Substitutions in a nanobody directed at a KTSC domain

The target is a bacterial KTSC domain-containing protein: MRRVPVESSVIRDVGYDAAKSVLEIGFRNGGVYRYHLVPARVHRELMAAESPGRYLNQEIKPRFPGQEVE

The starting nanobody, numbered sequentially like the target, is: QVQLVESGGGSVQAGGSLRLSCAASGSTSSINVAGWFRQAPGKEREGVAALIDVVDIKYYANSVKGRFTVSLDNAKNTVYLQMNSLKPEDTALYYCAAGLTVSKNLLRPEKYDYWGQGTQVTVSA

Modelled complex:
Amino acid sequence: MRRVPVESSVIRDVGYDAAKSVLEIGFRNGGVYRYHLVPARVHRELMAAESPGRYLNQEIKPRFPGQEVE
Amino acid sequence: QVQLVESGGGSVQAGGSLRLSCAASGSTSSINVAGWFRQAPGKEREGVAALIDVVDIKYYANSVKGRFTVSLDNAKNTVYLQMNSLKPEDTALYYCAAGLTVSKNLLRPEKYDYWGQGTQVTVSA
Repeated sequence: MRRVPVESSVIRDVGYDAAKSVLEIGFRNGGVYRYHLVPARVHRELMAAESPGRYLNQEIKPRFPGQEVE
Repeated sequence: QVQLVESGGGSVQAGGSLRLSCAASGSTSSINVAGWFRQAPGKEREGVAALIDVVDIKYYANSVKGRFTVSLDNAKNTVYLQMNSLKPEDTALYYCAAGLTVSKNLLRPEKYDYWGQGTQVTVSA
């Protein structure tokens, strides 16, 4: 999955597969996580967030199943 | 590298419209954000409009909201600025810019990696 770099102290890059509703997060200190059942609206809100890292912790991690993939 | 070439500038009376184009060439596959900036004589360069490609998010300066529209044609690697209801205060050299990183405050010029040479827009009273 192609990921796009973002300006964040925590997140390195973000990818989204709309067909599968899969959000992929690369972290700056390593690790790649995949979150499932993520609506396109949540991807858009993450990319527009004042703090993408805070949005991830508050709105994504508690709501969507995730797994490390790298 | 990426080259950006603006076109579509010119002279128009107040209330008129212009459409600016910014064609990108070179290593364009890594470009994720685009913006339009303007600079009037004796003033600092200011952000006018910006967009994030992958999520179709757009930003506008307050002075142009409702009058200007930024858009992207991915097939042509071209960004447009539709400028309606033009005012003399819109007179400036307009630049397009492209960047690699999605961030907040994309109306700030330091967020961008590549710049065009500019196209003049002159709006007469």

No affinity measurement supports what follows; structures and outcomes alike are predictions.

The first step combines S103A and D113N in the binder's CDR3. S103 lies against target E7, while D113 has no steady contact. Predicted affinity rises, and the variant becomes the template, the best design so far and the basis for further substitutions. A103 still meets target E7 and N113 remains unengaged, so the contacts do not explain the gain.

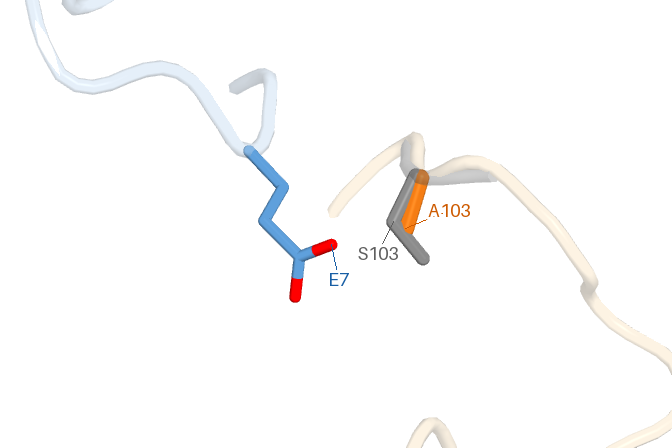
S103A beside target E7, with the old side chain gray, the new one orange and target residues blue. These views use one predicted model apiece and draw its polar contacts as dashes; the description keeps to bonds found in a majority of the models.

Next come V102M and A103N. Binder V102 forms backbone-to-backbone hydrogen bonds with target P5 and E7 and rests on target V6 and M47; A103 touches target E7. The variant ranks far lower and has no reliable bound arrangement. The larger side chains may crowd the paired backbones, although their effects cannot be separated here.

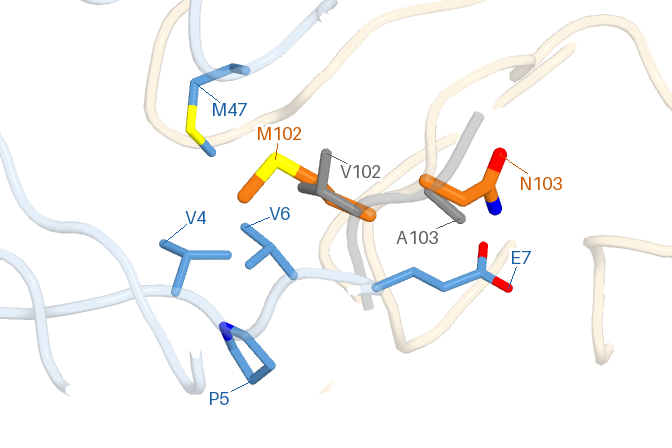
V102M and A103N with target V4, P5, V6, E7 and M47.

In CDR2, V54I and D56V replace a valine that contacts target V4 and an aspartate with a backbone hydrogen bond to target R44. The modelled interface deteriorates. I54 only grazes target M47, V56 only grazes target R44, and binder I57 loses its contact with target M47, suggesting that the loop sits less closely against the helix.

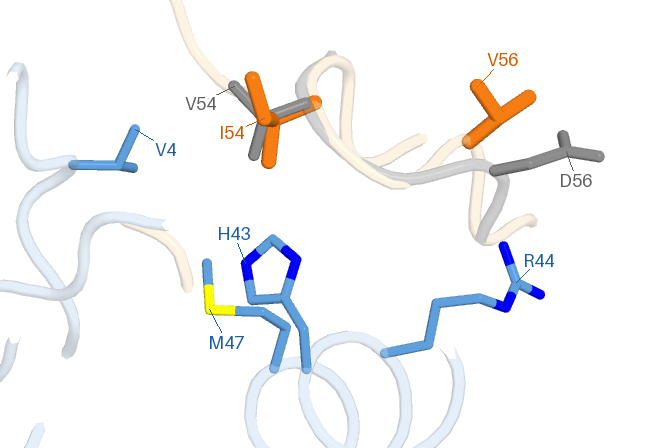
V54I and D56V with target V4, H43, R44 and M47.

V102L and A103M return to the valine on target V6 and M47 and the alanine on target E7. Predicted binding is weaker. L102 keeps the valine's contacts, but M103 scarcely reaches target E7. Binder T101 loses that glutamate, while binder K104 gains a backbone hydrogen bond to it. The added bulk probably shifts the loop.

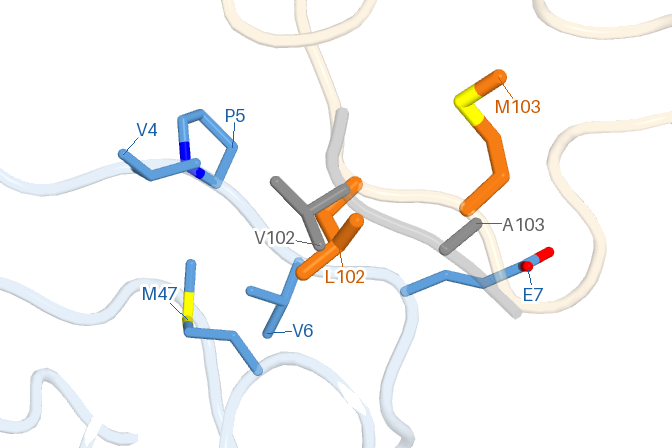
V102L and A103M with target V4, P5, V6, E7 and M47.

The following step pairs L100E, at a leucine that brushes target P5, with V102Y, at the valine bonded to the target backbone. Predicted affinity falls steeply, and the binder cannot be placed with confidence. Tyrosine may be too large for the valine's site, though the new negative charge could also contribute.

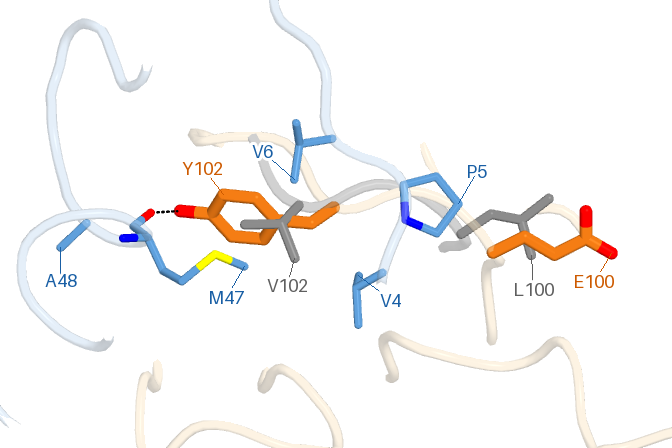
L100E and V102Y with target V4, P5, V6, M47 and A48.

I57V shortens a CDR2 side chain lying against target R44, M47 and A48, and N105G alters a CDR3 residue without a steady partner. The pair is superior by the score and enters the template. V57 retains target R44 and A48, G105 makes no stable contact, and binder D56 loses its hydrogen bond to target R44. These losses do not explain the gain; an easier fit for valine or glycine's backbone freedom might.

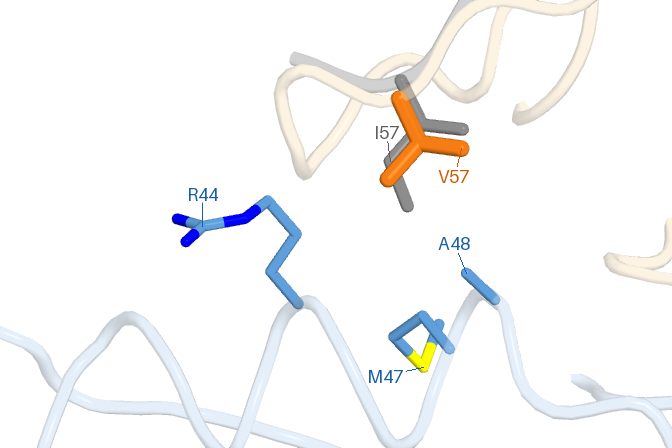
I57V with target R44, M47 and A48.

T101F, made alone, replaces a threonine that touches target P5, V6 and E7. The design ranks lower. F101 keeps target P5 and V6 but loses E7, so a compact, polar side chain seems better suited to this stretch than an aromatic ring.

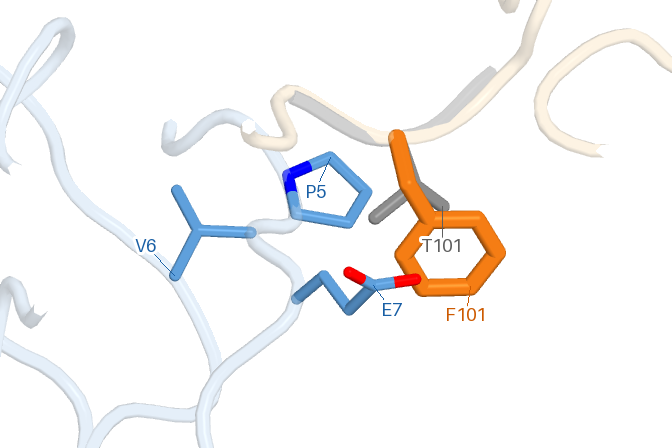
T101F with target P5, V6 and E7.

A103W puts tryptophan where alanine meets target E7. Predicted binding is much weaker. W103 contacts the same glutamate and finds no further partner. Since this substitution stands alone, it suggests that position 103 accommodates bulk poorly.

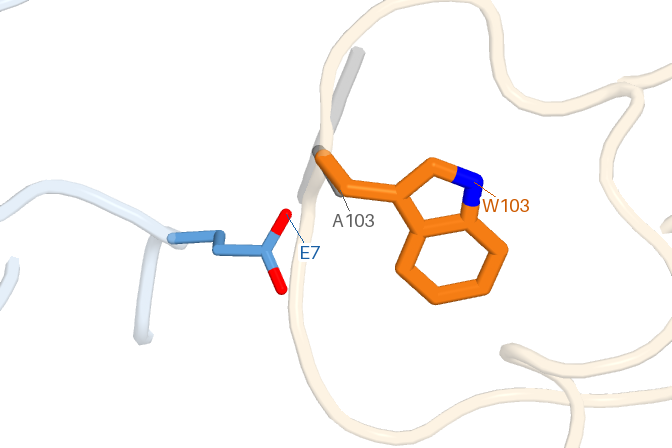
A103W beside target E7.

V57I and A103S restore two starting residues, at the valine touching target R44 and A48 and the alanine touching target E7. The result is inferior by the score. Both positions keep their partners, leaving the cause unclear, but at least one of binder V57 and A103 evidently contributes to the template's advantage.

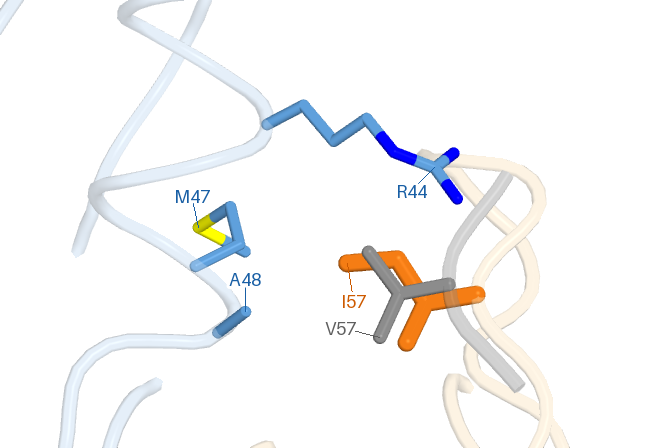
V57I with target R44, M47 and A48.

The next step joins N32P in CDR1 with V55S in CDR2. N32 rests on target V4, and V55 on target H43, R44 and M47. The modelled interface deteriorates sharply. P32 still touches target V4, but S55 retains only target M47, and binder S29 loses its backbone hydrogen bond to target R2. Serine probably covers the helix less well, while proline may distort CDR1.

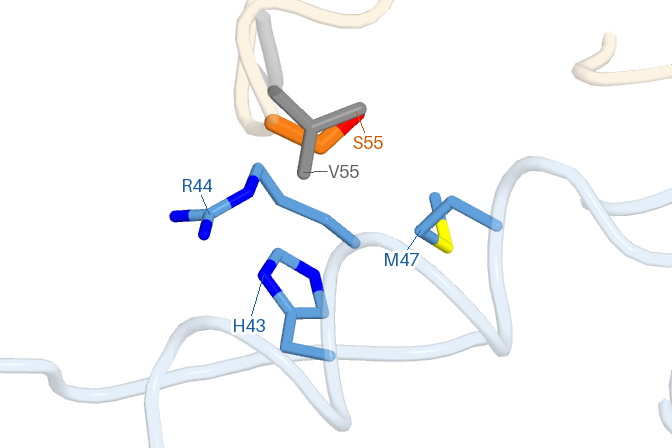
V55S with target H43, R44 and M47.

V102P changes the valine hydrogen-bonded to target P5 and E7, and Y112M a tyrosine with no persistent contact. The variant ranks far below the template, and no dependable complex emerges. Proline lacks an amide hydrogen and would plausibly disrupt the backbone pairing, although an effect of Y112M cannot be excluded.

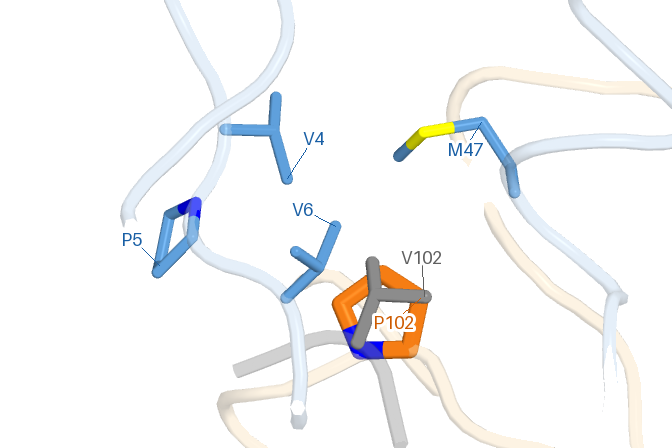
V102P with target V4, P5, V6 and M47.

V57F and A103R enlarge the residue on target R44 and A48 and the one on target E7. There is a large fall in predicted affinity. F57 keeps only target A48, and R103 touches target E7 without forming a salt bridge despite the opposite charges. Excess size at either position is a likely cause.

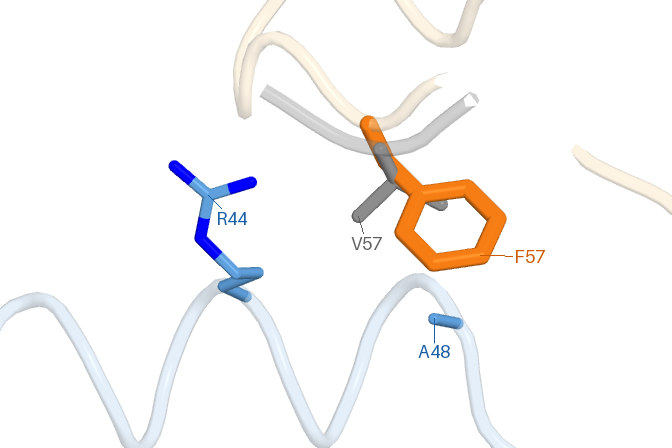
V57F with target R44 and A48.

D53I exchanges a CDR2 aspartate that has no steady target contact for a hydrophobic residue. Predicted binding is stronger, and the substitution joins the template. I53 makes no steady contact either, but its neighbour V54 moves from target V4 to target H43. The benefit therefore appears indirect, perhaps arising from a change in loop shape or the removal of a charge.

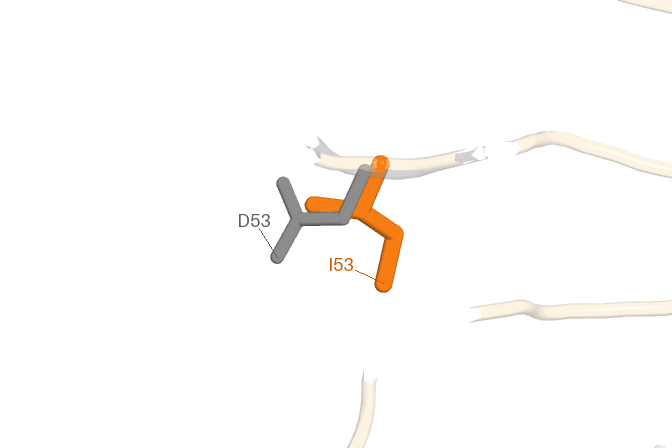
D53I, with no target residue near enough to be drawn.

V102M is now made alone, at a valine that pairs with the backbone of target P5 and E7 and, in this template, rests on target M47. The design is far inferior by the score. M102 preserves these interactions and adds target V6, while binder V54 loses target H43. Methionine's length may unsettle the fit against the helix, outweighing the added contact.

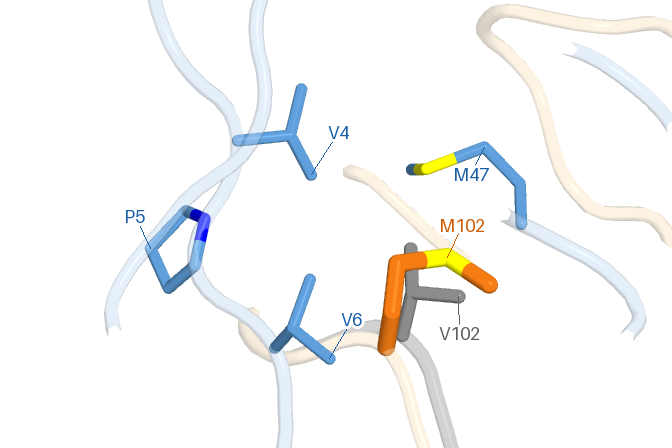
V102M with target V4, P5, V6 and M47.

N32L replaces an asparagine that now hydrogen-bonds to target R2 as well as touching target V4, and A103K replaces the alanine on target E7. Predicted affinity falls greatly, and the binder's placement becomes uncertain. Leucine cannot form side-chain hydrogen bonds and lysine again brings bulk to position 103, so either may be responsible.

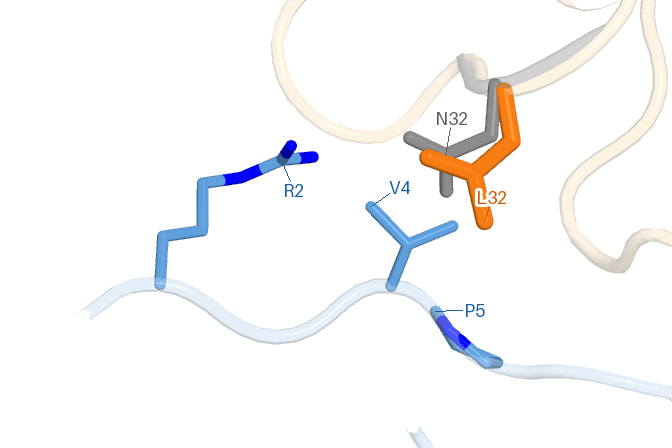
N32L, laid onto the earlier design's pose, with target R2, V4 and P5.

V57I and K111Y alter a valine that now only skims target R44 and A48 and a lysine that forms a salt bridge with target E7. The variant ranks much lower. I57 lies against target R44, and Y111 both touches and hydrogen-bonds to target E7. Loss of the charge pair is a plausible reason, but V57I also appears in an earlier unfavourable pair and may share the cost.

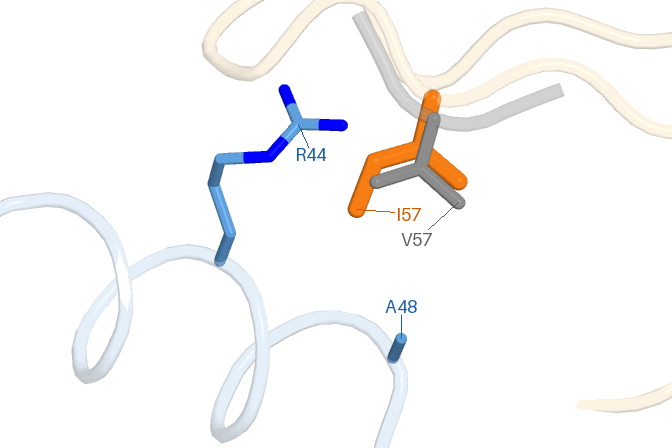
V57I with target R44 and A48.

The best design overall carries D53I, I57V, S103A, N105G and D113N. It ranks far higher than the starting nanobody, and its interface is predicted with confidence. Its sequence is: QVQLVESGGGSVQAGGSLRLSCAASGSTSSINVAGWFRQAPGKEREGVAALIIVVDVKYYANSVKGRFTVSLDNAKNTVYLQMNSLKPEDTALYYCAAGLTVAKGLLRPEKYNYWGQGTQVTVSA

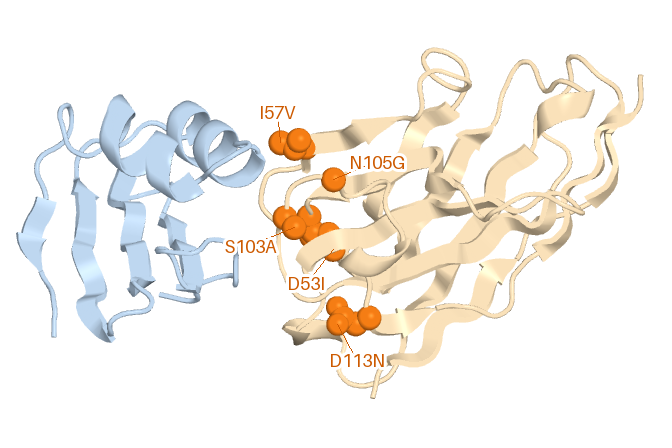
The final complex, with the target pale blue, the binder pale orange and side chains that differ from the start as orange spheres.

Against this target, the predictions favour a CDR3 that runs along target P5 to E7, with binder V102 pairing backbones and resting on target M47. Binder T101 and A103 flank it with small side chains, and K111 supplies a positive charge for target E7. In CDR2, the compact hydrophobic residues V54 and V55 together cover target H43, R44 and M47. Isoleucine is preferred to aspartate at binder position 53, and valine appears suitable at 57, though it is never tested alone. In CDR1, S29 and N32 provide hydrogen bonds to target R2.

The predictions most clearly disfavour phenylalanine at binder position 101, methionine at 102 and tryptophan at 103. Paired substitutions also argue, less directly, against other replacements of V102, other large residues at 103, serine at 55 and the loss of N32 or K111. The modelled site prefers small, closely fitting side chains with its backbone pairing and salt bridge intact.